# Designing a minibinder against an acyl carrier protein

The target is an acyl carrier protein from an unclassified Aquabacter.

Target sequence: MTTLSPGALRDWLVNYAATSLSMGKEDIPLDANFDTYGLDSVEVIVMAGVMEEAFEIEIDPSWFFDDPTINGVVAILGRRLAQEEEV

Starting binder sequence: SELRRRLSEIRRRFRERFAQVIREVFREELKDFSPEEQFALIRGVAPYIVKAFRKYRRKFFEEGEDEEEALERVKEEVRDRAKEAVEEYRAQQ

Backbone model:
Amino acid sequence: MTTLSPGALRDWLVNYAATSLSMGKEDIPLDANFDTYGLDSVEVIVMAGVMEEAFEIEIDPSWFFDDPTINGVVAILGRRLAQEEEV
Amino acid sequence: SELRRRLSEIRRRFRERFAQVIREVFREELKDFSPEEQFALIRGVAPYIVKAFRKYRRKFFEEGEDEEEALERVKEEVRDRAKEAVEEYRAQQ
Repeated sequence: MTTLSPGALRDWLVNYAATSLSMGKEDIPLDANFDTYGLDSVEVIVMAGVMEEAFEIEIDPSWFFDDPTINGVVAILGRRLAQEEEV
Repeated sequence: SELRRRLSEIRRRFRERFAQVIREVFREELKDFSPEEQFALIRGVAPYIVKAFRKYRRKFFEEGEDEEEALERVKEEVRDRAKEAVEEYRAQQ
């Protein structure tokens, strides 16, 4: 299974986007809104669902809308995972 | 690895068909809204749609439900949710 480090999350999202759009991984922007390079809102929702299964974590897909960039999603996920570890 | 490739293709095709159904519903139910309004409405229903994706993927992959019937039911379920979201949005304007 894929690890939950910020790097692993980012790499997964880049791979998903690159595959979905038939683009090279190096061409996937990390700080541009998803829709500006072809990932529409529906694809983002489906991506969230696939990511949930791949990492076996619970994801609120609205997080992907609040900061709709790869780096934004990684940041939100990182905060949620840190909160789960603190009591 | 050939089995893994076939499973990935099946999962990809289901994902693509699901997305097409959802786009069709959004095109029909949200057509009167600006792109910014559509983004906000879609954000609001996104959790419901992810749950629908997981439900119908399980029914198809694990339970052998007919894909066309499953997609038709998800289309109607999501349409009902989208109409509800539109009503809620209009009530707040």

Every structure and every effect on binding described here comes from computation, not from experiment.

## Trial 1: Arg23→Ala/Ile42→Asn

In this model, Arg23→Ala/Ile42→Asn appears to leave the binder far worse at binding the target. In the starting design, Arg23 on binder helix 1 forms salt bridges with target Asp40 and Glu43 and touches target Val42, while Ile42 on helix 2 rests against target Ser41 and Phe65. The variant cannot be placed reliably on the target. Alanine removes a charge and asparagine makes a hydrophobic contact polar, so either could be responsible.

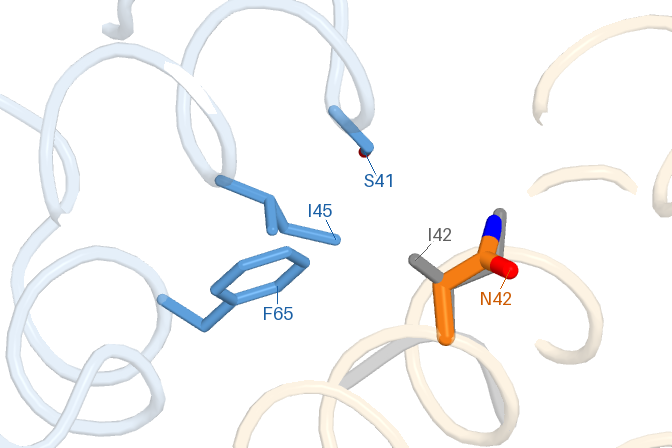
Ile42→Asn, laid onto the earlier design's pose near target Ser41, Ile45 and Phe65, with the old side chain gray, the new one orange and target residues blue. Throughout, dashed lines are the polar contacts of just the one model drawn; only those that persist from model to model count as bonds in the text.

## Trial 2: Ile49→Leu/Arg54→Tyr

For binding to the target, Ile49→Leu/Arg54→Tyr is predicted to be very harmful. Both positions lie on binder helix 2. Leucine keeps isoleucine's contact with target Ile45. Tyrosine trades the salt bridge to target Glu52 for hydrogen bonds to that residue and the backbone of target Gly49, and binder Phe53 loses touch with target Val50. The lost charge pair is a plausible cause, though leucine may contribute.

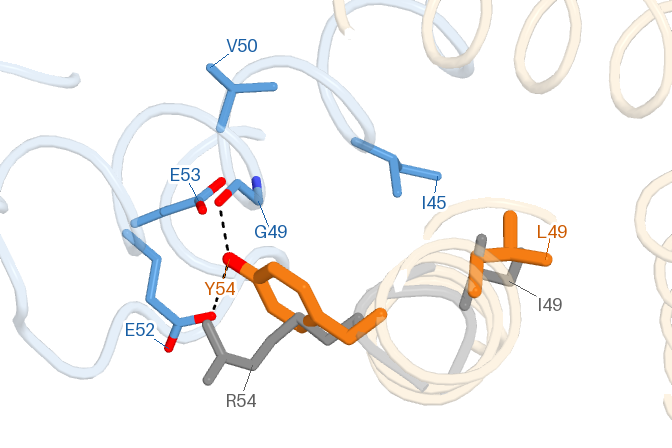
Arg54→Tyr and Ile49→Leu with target Ile45, Gly49, Val50, Glu52 and Glu53.

## Trial 3: Arg54→Lys

The Arg54→Lys variant is likely to bind the target more avidly than the best design so far. Lysine preserves the salt bridge to target Glu52 and also lies against target Glu53. Nearby, binder Val50 replaces binder Phe53 as a contact for target Gly49. A slimmer positive side chain may fit this acidic patch more comfortably. The mutation is carried forward.

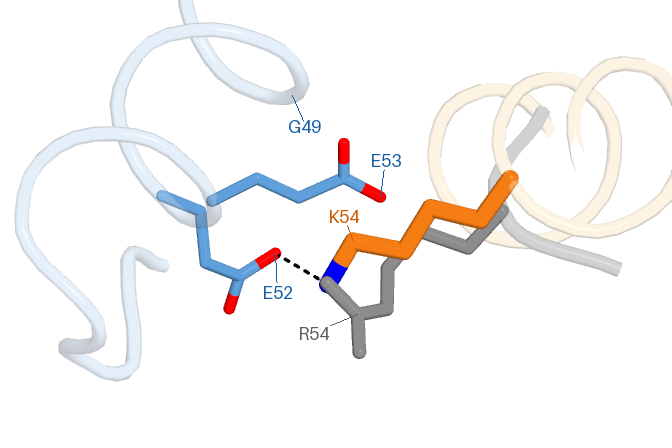
Arg54→Lys with target Gly49, Glu52 and Glu53.

## Trial 4: Arg23→Lys

Arg23→Lys is predicted to destabilize the complex with the target. Lysine retains the salt bridges to target Asp40 and Glu43 and the contact with target Val42. Binder Arg15 even gains hydrogen bonds to target Tyr16 and Ser20, so the contacts do not explain the loss. Evidently a swap that helps at one acidic site need not help at another. Arg23 stays.

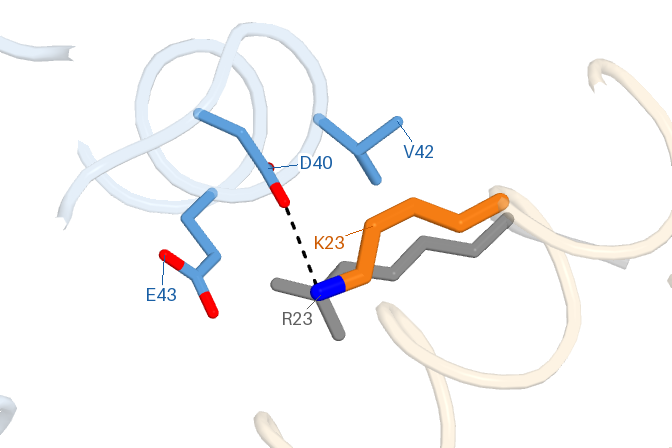
Arg23→Lys with target Asp40, Val42 and Glu43.

## Trial 5: Arg43→Asn

The Arg43→Asn variant is expected to bind the target much less tightly than the best design so far. From binder helix 2, arginine lies along target Ser62 and Phe65 and forms a salt bridge with target Asp66. Asparagine keeps only the Phe65 contact, and neighboring binder Ile42 loses its own contact with that ring. The site appears to need both reach and positive charge, and asparagine offers neither.

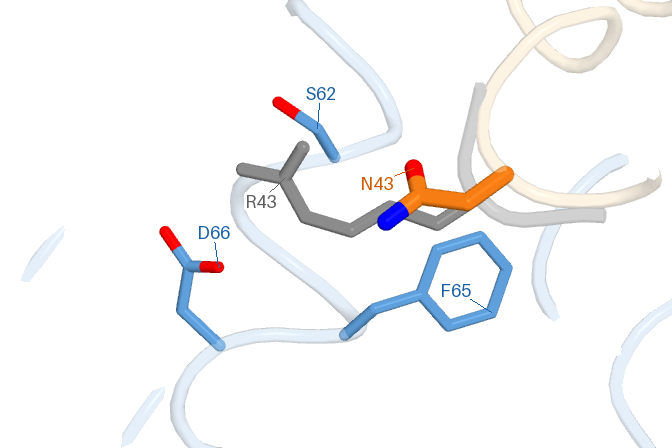
Arg43→Asn with target Ser62, Phe65 and Asp66.

## Trial 6: Ala46→Val

The computed outcome of Ala46→Val is a large loss of binding to the target. Ala46, on binder helix 2, sits against target Ile45 and Pro61. With valine there, no dependable arrangement of the complex emerges. Alanine probably lets the helix approach closely, leaving little room for a larger side chain.

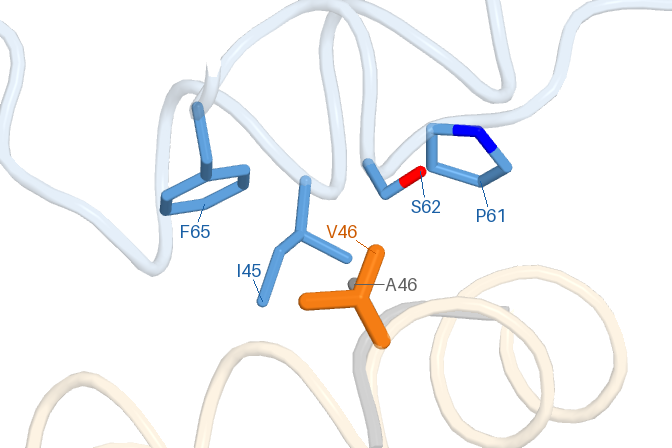
Ala46→Val with target Ile45, Pro61, Ser62 and Phe65.

## Trial 7: Phe18→Val/Lys54→Tyr

In this model, Phe18→Val/Lys54→Tyr leaves the binder worse at binding the target. Phe18 on binder helix 1 reaches target Val46, whereas the shorter valine makes no lasting contact. Tyr54 again replaces the salt bridge with hydrogen bonds to target Glu52 and the Gly49 backbone, and binder Phe53 loses target Val46 and Val50. Both Tyr54 variants fare poorly, but each carries a second mutation, so tyrosine's share is uncertain.

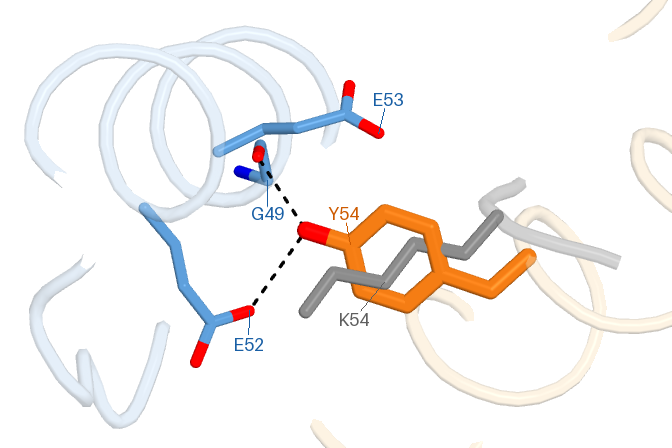
Lys54→Tyr with target Gly49, Glu52 and Glu53.

## Trial 8: Ile49→Val

For binding to the target, Ile49→Val is predicted to be inconsequential. Valine is one carbon smaller but still touches target Ile45, which suggests that this hydrophobic contact tolerates some trimming. Binder Arg15 gains a hydrogen bond to target Tyr16 without evident net benefit. Ile49 is retained.

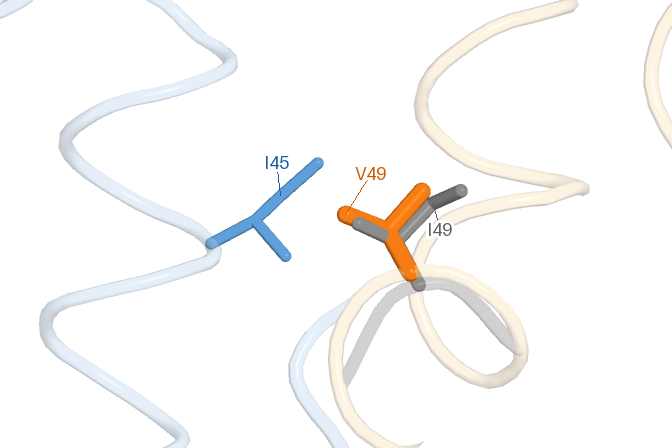
Ile49→Val with target Ile45.

## Trial 9: Phe39→Arg

The Phe39→Arg variant is likely to bind the target about as well as the best design so far. Phe39, on binder helix 2, leans on target Phe65. Arginine keeps that contact and adds a hydrogen bond to the same residue's backbone. Its long side chain can apparently stand in for the ring, but with no advantage, and Phe39 stays.

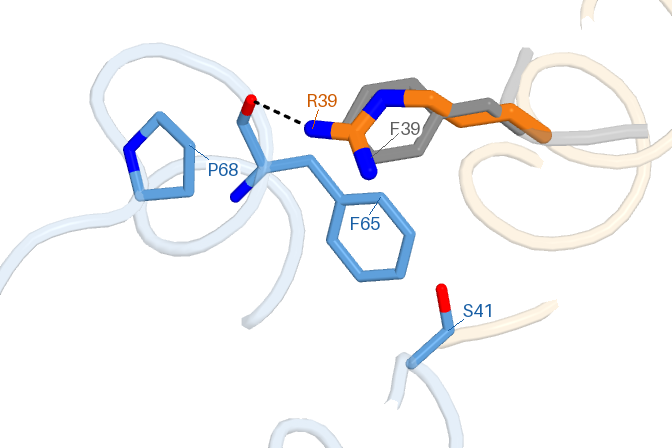
Phe39→Arg with target Ser41, Phe65 and Pro68.

## Trial 10: Pro47→Met/Glu67→Leu

Pro47→Met/Glu67→Leu is predicted to stabilize the complex with the target. On binder helix 2, Pro47 touches only target Pro61, while methionine also reaches target Asp60. Position 67, on helix 3, makes no persistent target contact with either side chain. Binder Val50 loses its contact with target Gly49, as does binder Lys54 with target Glu53.

Methionine covers more surface, and replacing proline restores a backbone NH that could steady the helix. Leu67 might also act through the binder's fold, so neither mutation can take the credit alone. Both are carried forward.

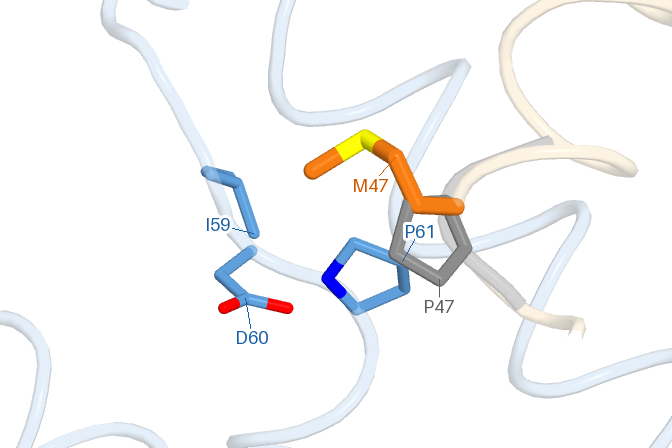
Pro47→Met with target Ile59, Asp60 and Pro61.

## Trial 11: Ala52→Ile

The Ala52→Ile variant is expected to bind the target about as tightly as the best design so far. Although position 52 lies on binder helix 2 near interface residues, neither side chain engages the target consistently. The added hydrophobic bulk seems to find no partner there, and Ala52 stays.

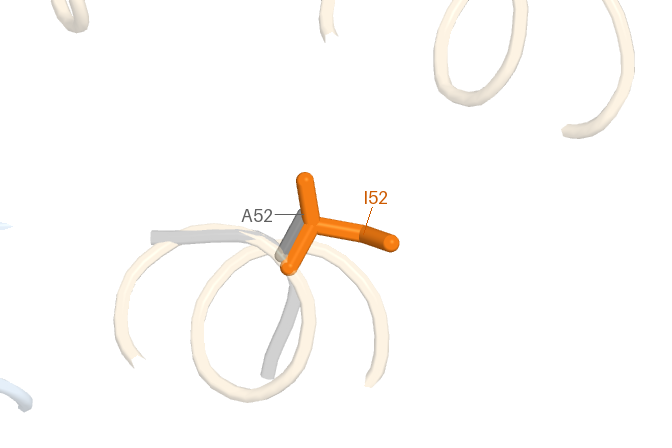
Ala52→Ile, with no target residue close enough to be drawn.

## Trial 12: Arg23→Leu

The computed outcome of Arg23→Leu is a loss of binding to the target. Leucine touches target Asp40 and Val42 but cannot form the salt bridges to Asp40 and Glu43. Binder Lys54 picks up contacts with target Gly49 and Glu53, evidently without compensating. Lost charge may contribute, but it cannot be the whole story at this position, since lysine keeps the charge and also fares worse.

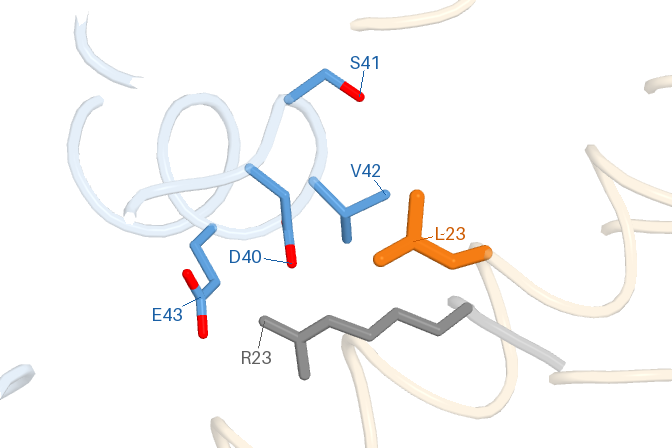
Arg23→Leu with target Asp40, Ser41, Val42 and Glu43.

## Trial 13: Glu76→Arg

In this model, Glu76→Arg appears to leave the binder no better or worse at binding the target. Position 76, on binder helix 3, has no stable target contact before or after. Although the target is acidic, adding positive charge away from the interface seems to achieve little. Glu76 stays.

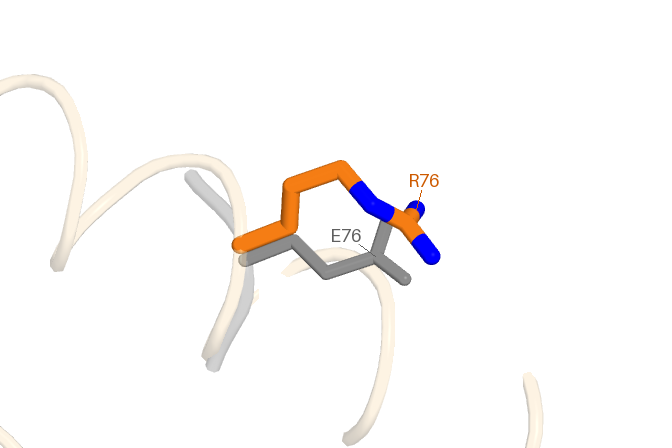
Glu76→Arg, with no target residue near enough to appear.

## Trial 14: Arg23→Pro

For binding to the target, Arg23→Pro is predicted to be harmful. Proline keeps the contact with target Val42 but reaches neither Asp40 nor Glu43, and it may also strain binder helix 1. Binder Lys54 gains contacts with target Gly49 and Glu53, including a hydrogen bond to the Gly49 backbone, but these apparently do not offset the cost.

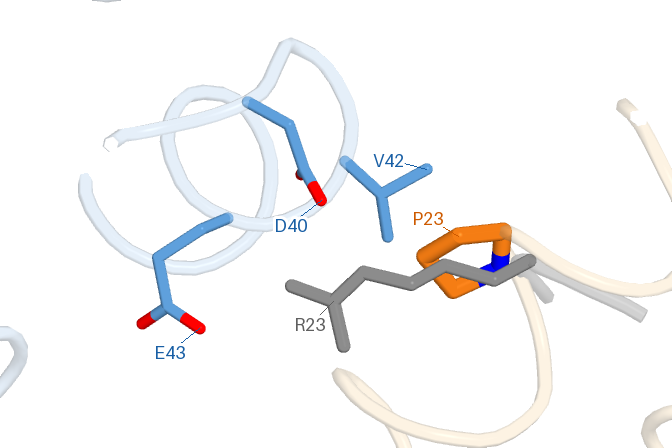
Arg23→Pro with target Asp40, Val42 and Glu43.

## Trial 15: Ala46→His

The Ala46→His variant is likely to bind the target far less avidly than the best design so far. Histidine keeps alanine's contacts with target Ile45 and Pro61, adds Ser62 and Phe65, and hydrogen-bonds to the Ser62 backbone. Its neighbors, however, lose contacts: binder Ile42 with target Phe65, binder Arg43 with target Ser62, and binder Met47 with target Asp60. Together with the valine result, this suggests that bulk here wedges helix 2 out of place, however many partners the new side chain finds.

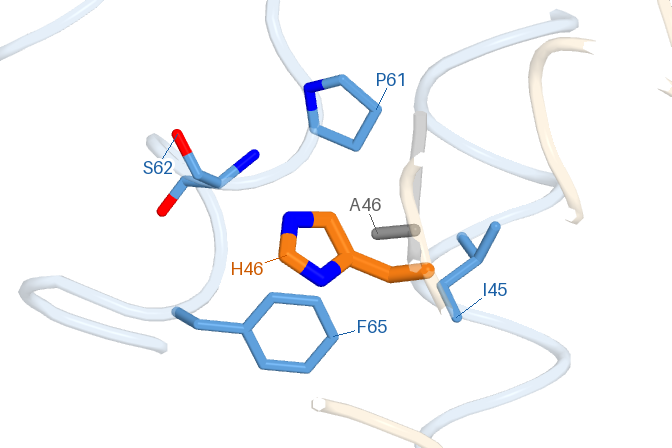
Ala46→His with target Ile45, Pro61, Ser62 and Phe65.

## Trial 16: Arg23→Met

Arg23→Met is predicted to leave the stability of the complex about unchanged. Like leucine, methionine touches target Asp40 and Val42 and forms no salt bridge. Here, though, binder Phe18 and Ala19 also meet target Val42, and binder Arg15 hydrogen-bonds to target Tyr16, while binder Val50 loses target Ile45. Closer packing of helix 1 may compensate, so charge at position 23 does not appear essential. With no gain, Arg23 stays.

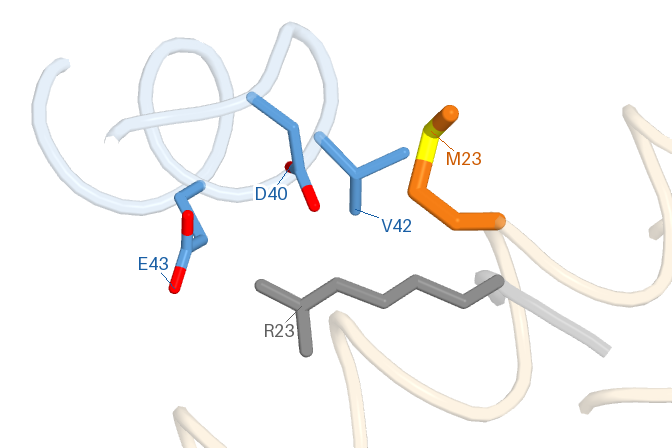
Arg23→Met with target Asp40, Val42 and Glu43.

## Trial 17: Arg23→Trp/Arg43→Tyr

The Arg23→Trp/Arg43→Tyr variant is expected to bind the target much less tightly than the best design so far. Tryptophan touches target Asp40 and Val42 and hydrogen-bonds to Asp40, but the salt bridges are gone. Tyr43 keeps only target Phe65, giving up Ser62 and the salt bridge to Asp66, and binder Ile42 again loses target Phe65. The resemblance to Arg43→Asn suggests that position 43 contributes, although the two mutations are not tested separately.

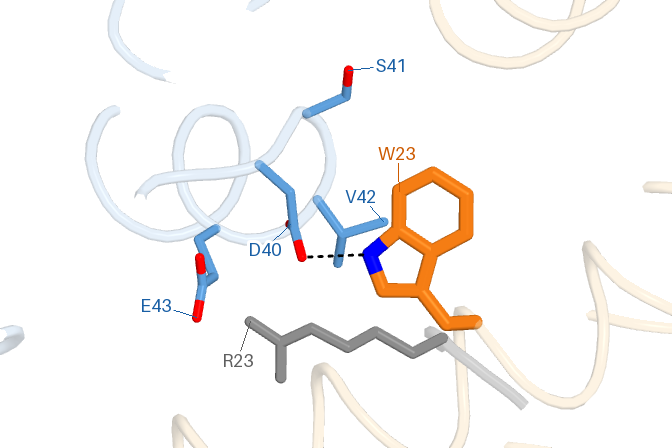
Arg23→Trp with target Asp40, Ser41, Val42 and Glu43.

## What this target wants from a binder

The best design overall comes from trial 10. It carries Pro47→Met/Arg54→Lys/Glu67→Leu and is predicted to bind better than the starting design, with a confidently modelled interface.

Final binder sequence: SELRRRLSEIRRRFRERFAQVIREVFREELKDFSPEEQFALIRGVAMYIVKAFKKYRRKFFEEGEDLEEALERVKEEVRDRAKEAVEEYRAQQ

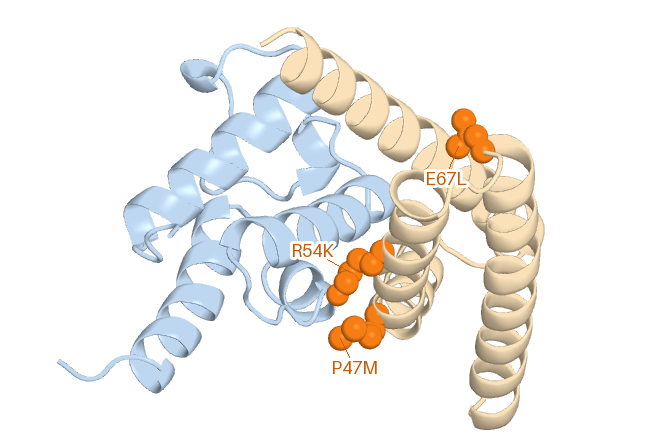
The whole final complex, with the target pale blue, the binder pale orange and the side chains that differ from the start as orange spheres.

The predictions favor a hydrophobic face built from binder helices 1 and 2. Binder Ile22 and Phe26 cover target Val42, while binder Arg15, Phe18 and Phe53 meet target Val46. Binder Ala46, Ile49 and Val50 gather around target Ile45, and binder Phe39 and Ile42 meet target Phe65. Position 46 should stay small, whereas 49 tolerates valine and 39 tolerates arginine. Methionine at 47, against target Asp60 and Pro61, is favored in combination with Leu67.

Around this face, the predictions favor positive side chains paired with particular acidic residues: binder Arg43 with target Asp66, and binder Lys54, in preference to arginine, with target Glu52. Binder Arg57 also pairs with target Glu53, though it is never varied. At position 23, facing target Asp40, Val42 and Glu43, arginine and methionine do about equally well.

The predictions argue against bulk at 46, against giving up Arg43, and against lysine, leucine or proline at 23. Tyr54 is suspect, although never tested alone, and the mutations at the non-contacting positions 52 and 76 bring nothing. Above all, they favor side chains that preserve the fit of their neighbors, since extra contacts alone do not ensure better predicted binding.